# Mutating a minibinder against a Fibrobacteraceae aspartyl protease

The target is an aspartyl protease from Fibrobacteraceae.

Target sequence: MPLVITESFNLDTNLLCSPCLVYDPLTGNSCHAKAIWDTGATLSCISPNIAKTLNLSAVGTTTNHTANGSTASNKHIVDIAIGNIRFQKIAVTAPPLPDDFVLIGMDLIGLGKFTVQNMNENGEVKKVLTLELP

Starting binder sequence: MKKLKKKYFLDKDEKGFPAVNGITDILNNPKDTFDKDYLIALLKKSIKTASPENKEIYKESIEIVKAQ

Backbone model:
């Protein structure tokens, strides 16, 4: 049986943002977060607030190179649950993202067939995102 | 078990629902520093609920971590 995430958005949205849960896989503790689907991100990330809330163990550090210079960020191992699929034991960085944001990057998007398209749902046109894992 | 790219494999969460597991990607990345004791604890926890096929993946992973 194929694993599929499907999310619907208002047609005029410019931010593909889905509710998710982030877990510390060692303790099982979780918190709610806002997952931004970001094909421009090479690796998935969590905000430092999420790491603080879950009291995640930092297992290393990395340097992120941005247009404004270099920043250091922690590395963590998390689970991320979106829709009916749980991504388990995913290595993420914690760059200075605000609030409770998570970036879902190409490390996860690239595992399957990713589409974003306008679809008619009962007379209302919606923006529909799918990720289908093989 | 469906075939994934070498980085990820199918597994089940603690409630038996489908999951995509990235532990092999973590172990295959030599540029990252990971706490050895943390990885072993995580792998041992994962064995408790894993399918027989996936238990072998976790057991092999533990030996890889110990050898480093």
């Amino acid at each position: 049986m194929p694993l599929v995430i499907t999310e619907s958005f208002n047609l005029d949205t410019n931010l593909l943002c889905s509710p998710c849960l982030v877990y510390d896989p060692l303790t099982g503790n979780s918190c709610h977060a806002k997952a931004i689907w970001d094909t421009g991100a090479t690796l998935s990330c969590i905000s430092p607030n999420i790491a603080k809330t879950l009291n995640l163990s930092a297992v290393g550090t990395t340097t992120n190179h941005t247009a404004n210079g270099s920043t250091a960020s922690n590395k963590h191992i998390v689970d991320i649950a979106i829709g009916n699929i749980r991504f388990q034991k995913i290595a993420v960085t914690a760059p200075p993202l605000p609030d409770d944001f998570v970036l879902i990057g190409m490390d996860l998007i690239g595992l399957g067939k990713f589409t974003v398209q306008n679809m008619n749902e009962n007379g209302e046109v919606k923006k529909v995102l799918t990720l289908e894992l093989p | 078990m469906k075939k994934l790219k070498k980085k990820y494999f199918l597994d089940k969460d603690e409630k038996g629902f489908p999951a995509v597991n990235g532990i092999t990607d973590i172990l295959n990345n030599p540029k990252d520093t990971f706490d050895k004791d943390y990885l072993i604890a995580l792998l041992k926890k994962s064995i408790k609920t894993a399918s027989p096929e996936n238990k072998e993946i976790y057991k092999e992973s533990i030996e890889i971590v110990k050898a480093q």

Every structure and binding outcome here was predicted by computation, and nothing was measured.

## Lysine 5 to glycine, alanine 19 to valine, isoleucine 23 to valine, alanine 41 to lysine

These mutations gave a poorer predicted binder than the parent sequence, at this point the starting design. On the binder's second strand, Val19 still met target Arg86 and Gln88. First-helix Val23 stayed against target Lys89, second-helix Lys41 leaned on target Leu26, and loop position 5 remained free. The contacts did not explain the decline.

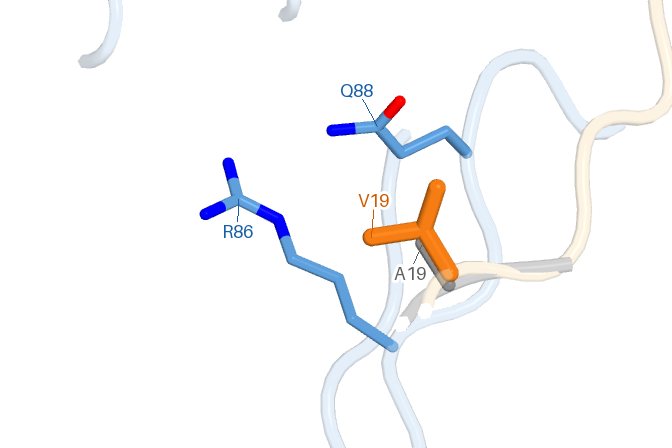
Alanine 19 to valine beside Arg86 and Gln88, with the old side chain gray, the new one orange and target residues blue. Each close-up shows one of several predicted models, with close polar atoms joined by dashes; only those that persist from model to model count as bonds in the text.

## Alanine 19 to arginine, threonine 33 to tyrosine, lysine 45 to threonine, serine 46 to tyrosine

Predicted affinity decreased sharply, and the binder could not be placed reliably. In the parent's second helix, Lys45 had hydrogen-bonded to the backbone of target Pro25 and Leu26, and Ser46 to target Lys89. Shorter threonine and bulkier tyrosine may have disrupted these bonds, though no mutation was isolated.

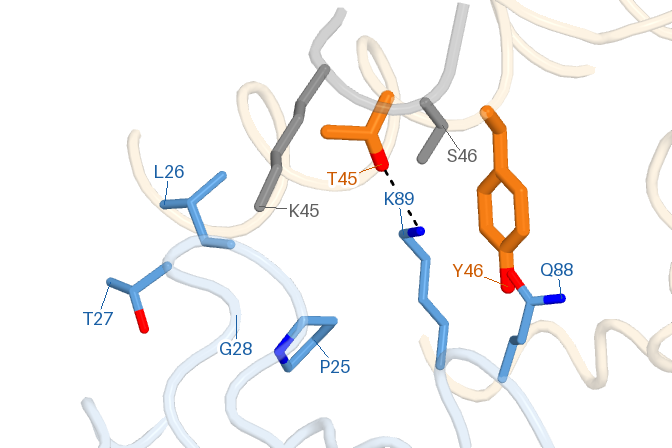
Lysine 45 to threonine and serine 46 to tyrosine near target Pro25, Leu26 and Lys89.

## Aspartate 32 to tryptophan

Predicted affinity was essentially unchanged. This binder loop position traded a salt bridge with target Lys75 for broad contact with target Leu43, Lys75, Ala91, Val92 and Thr93. The added burial perhaps just offset the lost charge pair, and the mutation was not kept.

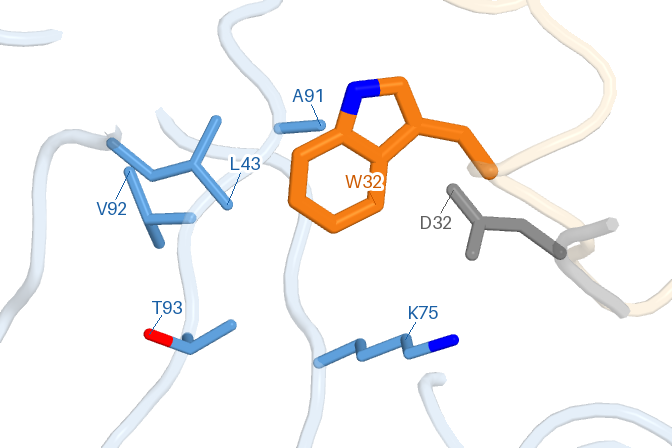
Aspartate 32 to tryptophan among target Leu43, Lys75, Ala91 and Thr93.

## Leucine 42 to phenylalanine

The modelled interface deteriorated severely, leaving no dependable binding arrangement. Leu42, in the binder's second helix, had nestled among target Pro25, Ile77 and Lys89. A rigid aromatic ring probably fitted this space badly.

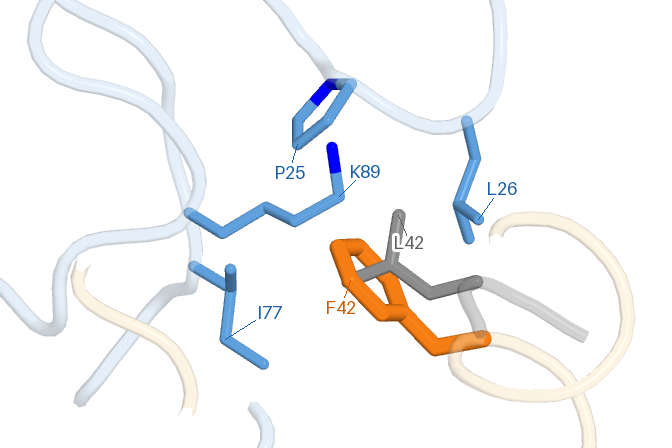
Leucine 42 to phenylalanine near target Pro25, Ile77 and Lys89.

## Proline 18 to histidine

This design was about as good a predicted binder as the parent sequence, which stayed. On the binder's second strand, His18 preserved proline's contact with target Leu3 and added a backbone hydrogen bond to target Arg86, without evident benefit.

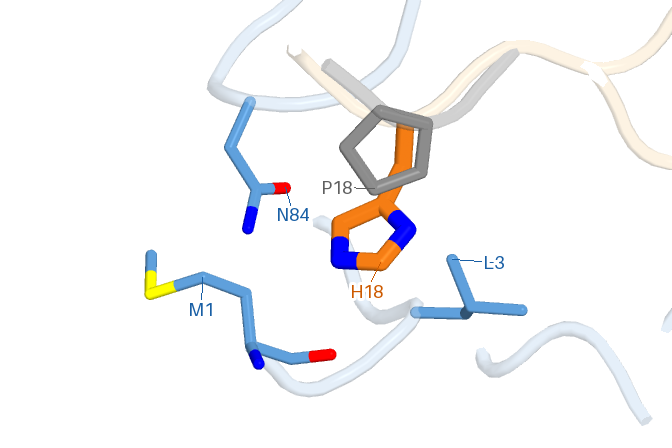
Proline 18 to histidine near target Met1, Leu3 and Asn84.

## Alanine 19 to arginine, phenylalanine 34 to leucine

Predicted affinity decreased. Although binder Arg19 gained a hydrogen bond to target Gln88, Leu34 only grazed target Val59, where the loop's phenylalanine had rested against target Val59, Lys75 and Ile77. The lost aromatic packing may have mattered, as may placing a positive charge beside target Arg86.

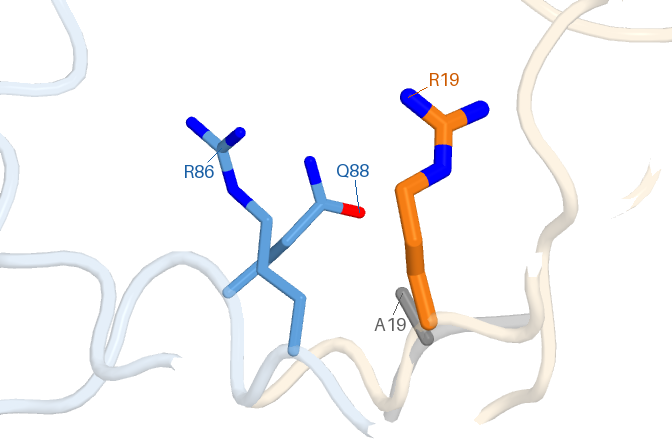
Alanine 19 to arginine beside target Arg86 and Gln88.

## Alanine 19 to serine, glycine 22 to alanine, alanine 41 to leucine, serine 61 to isoleucine

The result was a much poorer predicted binder whose position was uncertain. Binder Gly22, where the first helix begins, had formed a backbone hydrogen bond with target Gln88, and even a methyl group might crowd that close approach. The other mutations could also have contributed.

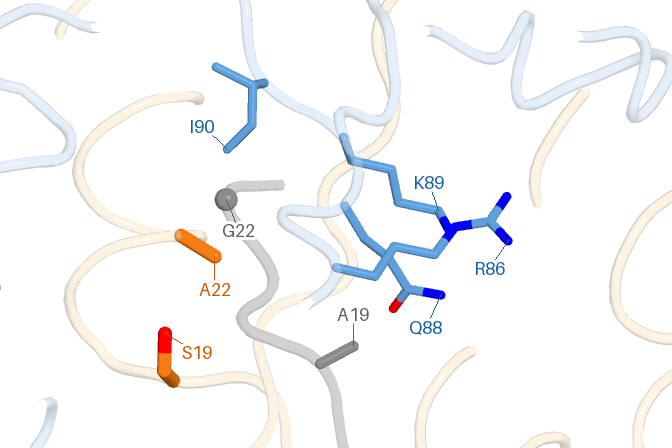
Alanine 19 to serine and glycine 22 to alanine, overlaid on the parent's pose near target Arg86 and Gln88.

## Alanine 41 to lysine, threonine 49 to asparagine

The modelled interface held level, and neither mutation was retained. In the binder's second helix, Lys41 lay against target Leu26, which alanine had only brushed. Position 49 made no lasting contact with either side chain.

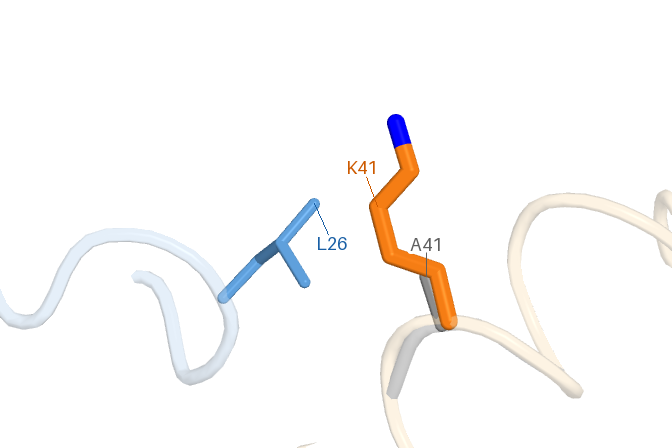
Alanine 41 to lysine beside target Leu26.

## Isoleucine 23 to leucine, phenylalanine 34 to leucine, alanine 41 to leucine, leucine 42 to phenylalanine

Predicted affinity decreased steeply, and no credible complex emerged. Binder Phe42 had done the same alone, so it could account for this outcome, leaving the other mutations' effects unknown.

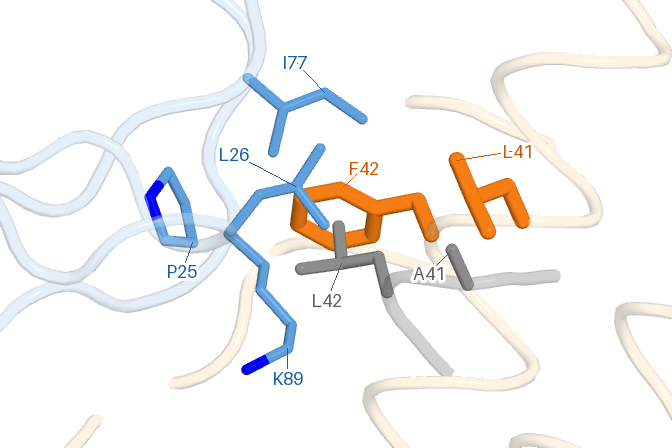
Leucine 42 to phenylalanine and alanine 41 to leucine near target Pro25, Leu26 and Ile77.

## Phenylalanine 17 to arginine

This mutation made a better predicted binder, which became the parent sequence. Phe17, on the binder's second strand, had made no stable target contact, whereas Arg17 reached target Asn84. A long, flexible side chain with a polar tip plausibly suited that loop better than a hydrophobic ring.

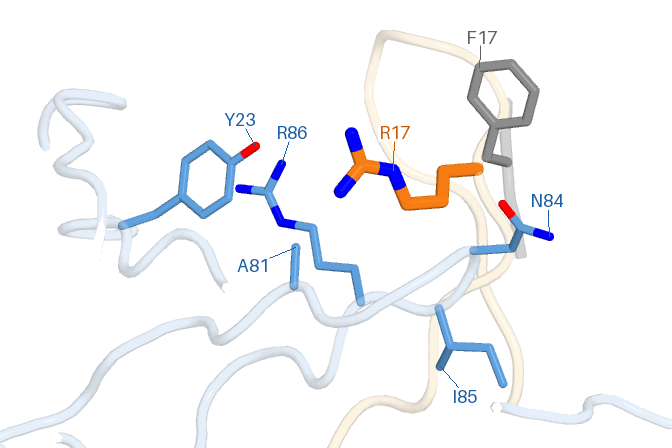
Phenylalanine 17 to arginine near target Tyr23, Asn84 and Ile85.

## Leucine 10 to lysine, alanine 41 to leucine

The modelled interface improved, and both mutations were carried forward. On the binder's first strand, Leu10 had scarcely reached target Leu3; Lys10 lay along it and hydrogen-bonded to the backbone of target Pro134. Binder Leu41 made fuller contact with target Leu26, although Asp32 lost its salt bridge to target Lys75. Either mutation could have supplied the gain.

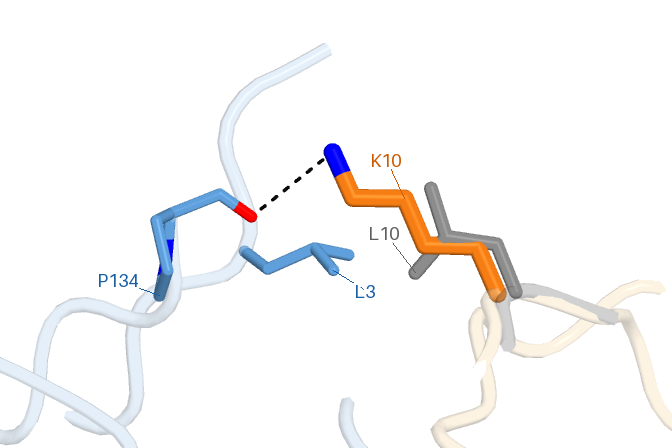
Leucine 10 to lysine beside target Leu3 and Pro134.

## Proline 18 to tyrosine, asparagine 21 to tyrosine, phenylalanine 34 to leucine, lysine 45 to tryptophan

This design was a far poorer predicted binder, with no trustworthy placement. Bulky rings replaced binder Pro18 and Asn21, on the strand beside target Arg86 and Gln88, and Lys45, which had bonded to target Leu26. Crowding or the loss of Phe34's ring could have been responsible.

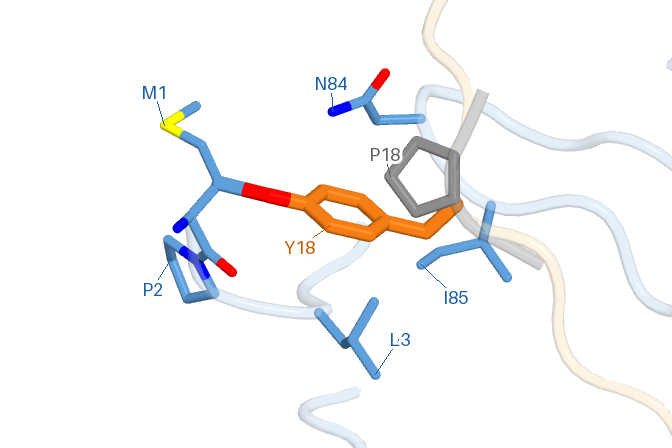
Proline 18 to tyrosine near target Met1, Leu3 and Asn84.

## Isoleucine 23 to leucine, phenylalanine 34 to leucine, aspartate 35 to tyrosine, leucine 42 to tryptophan

A large decrease in predicted affinity followed, and the binding mode was unresolved. Binder Phe34 and Leu42 had both covered target Ile77. Shrinking one while enlarging the other likely spoiled the fit, though the mutations were not separated.

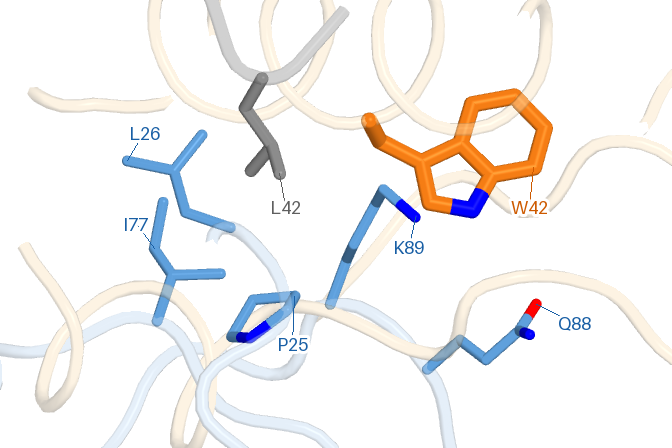
Leucine 42 to tryptophan, overlaid on the parent's pose near target Pro25, Ile77 and Lys89.

## Alanine 19 to phenylalanine

Predicted affinity decreased greatly. Binder Phe19 still touched target Arg86 and Gln88, and Arg17 gained a hydrogen bond to target Tyr23. However, binder Tyr8 left target Leu111, and Lys10 left target Leu3 and Pro134. The larger side chain may have disturbed how the binder's strands sat on the target.

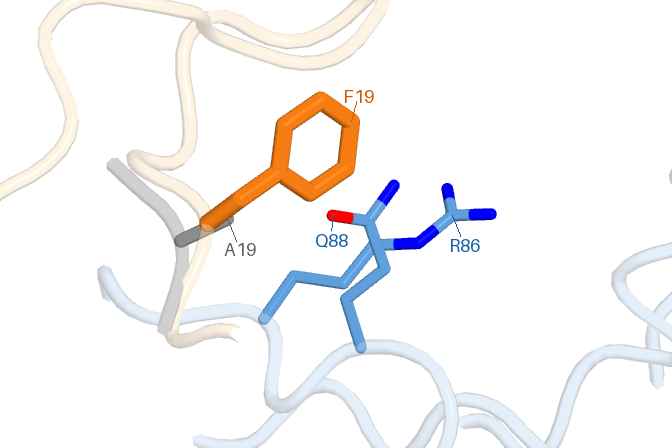
Alanine 19 to phenylalanine beside target Arg86 and Gln88.

## Isoleucine 26 to leucine, leucine 41 to isoleucine, leucine 42 to asparagine, lysine 45 to arginine

The modelled interface deteriorated substantially. Binder Leu26 and Arg45 preserved their predecessors' contacts, but Ile41 drew back from the target's Leu26. Binder Asn42 hydrogen-bonded to target Lys89 while losing target Pro25 and Ile77, suggesting that a polar bond was a poor substitute for hydrophobic packing there.

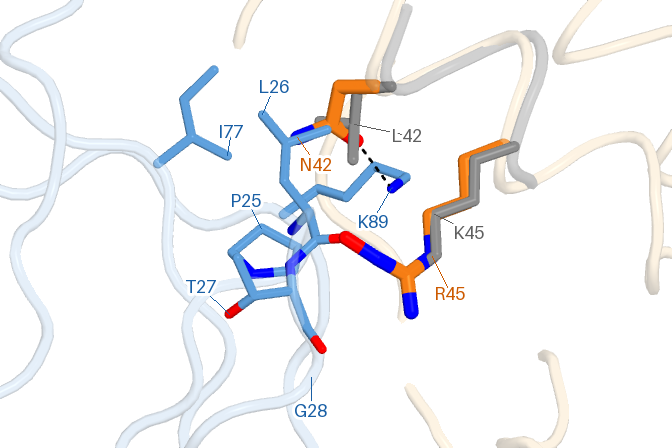
Leucine 42 to asparagine and lysine 45 to arginine near target Pro25, Leu26, Ile77 and Lys89.

## Valine 20 to isoleucine, asparagine 21 to valine, aspartate 32 to tryptophan, aspartate 37 to lysine

Predicted affinity increased, and this design became the parent sequence. Binder Ile20 kept the backbone hydrogen bonds to target Arg86 and Gln88 while adding contact with target Leu3 and Phe87. Val21, a good strand former, stayed against target Gln88 and Lys89 but gave up asparagine's hydrogen bond. Binder Lys37 made no steady contact.

Binder Trp32 spread over target Leu43, Lys75, Ala91 and Thr93. It had been neutral earlier, but now there was no salt bridge to sacrifice. That may have helped, although the credit could not be divided.

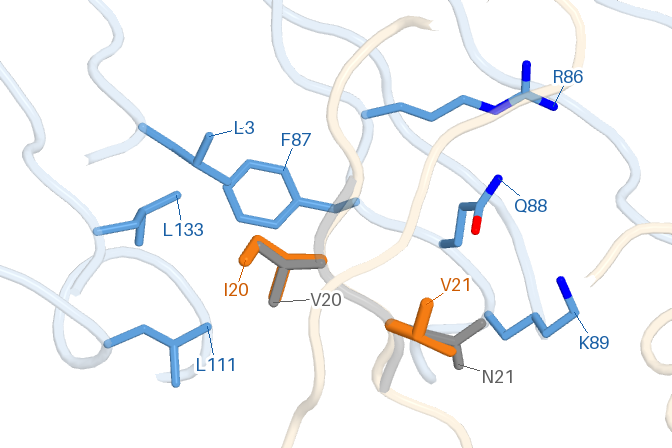
Valine 20 to isoleucine and asparagine 21 to valine near target Leu3, Phe87, Gln88 and Lys89.

## Glycine 22 to aspartate, lysine 45 to glutamate

These mutations produced a considerably poorer predicted binder that sat differently on the target. Binder Asp22 kept the backbone bond to target Gln88, but Ile23 lost its own to target Lys89, and Ile26 left target Ile90 and Ala91. Binder Glu45, unable to donate a side-chain hydrogen bond, lost lysine's link to the backbone of target Leu26. Crowding at position 22 may have compounded that loss.

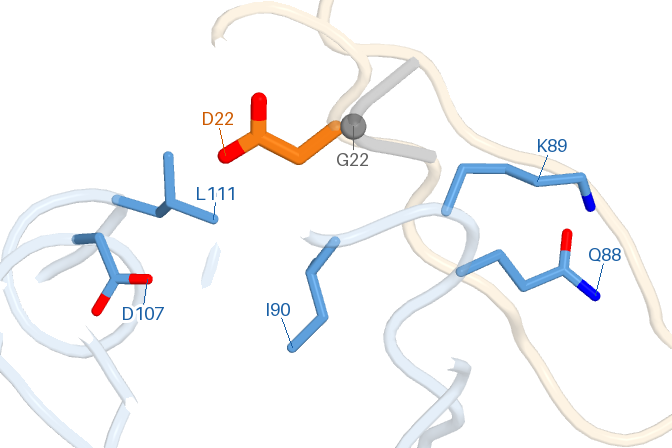
Glycine 22 to aspartate near target Gln88, Lys89 and Asp107.

## What the predictions favor

The best design carried Lys10, Arg17, Ile20, Val21, Trp32, Lys37 and Leu41. It was a far better predicted binder than the start, with a confidently modelled interface.

Final binder sequence: MKKLKKKYFKDKDEKGRPAIVGITDILNNPKWTFDKKYLILLLKKSIKTASPENKEIYKESIEIVKAQ

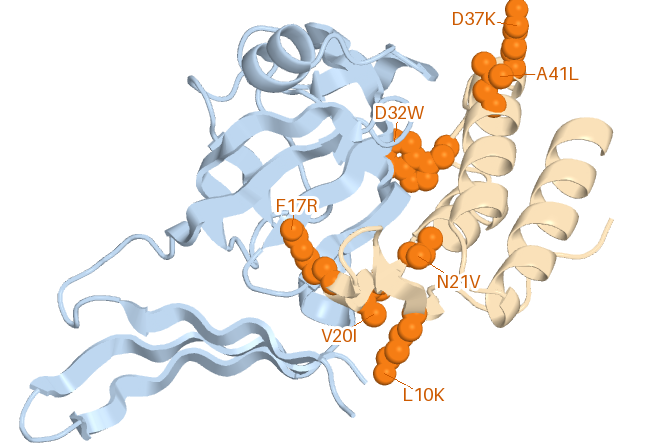
The final complex, with the target pale blue, the binder pale orange and side chains that differ from the start as orange spheres.

The predictions favor backbone pairing between binder positions 18 to 23 and target Arg86 to Lys89, with small Ala19 and Gly22 and branched, nonpolar side chains at 20 and 21. Around that strand, they favor binder Arg17 beside target Asn84 and lysines at 10 and 45 that can bond to the target's backbone.

They also favor hydrophobic cover over target Leu26, Val59, Ile77 and Ala91, supplied by binder Ile26, Trp32, Phe34, Tyr38 and Leu42. The clearest things to avoid, each tested alone, are phenylalanine at 19 and at 42. Evidence from combined mutations also argues against a polar residue at 42, shrinking Phe34, or replacing Gly22 or Lys45.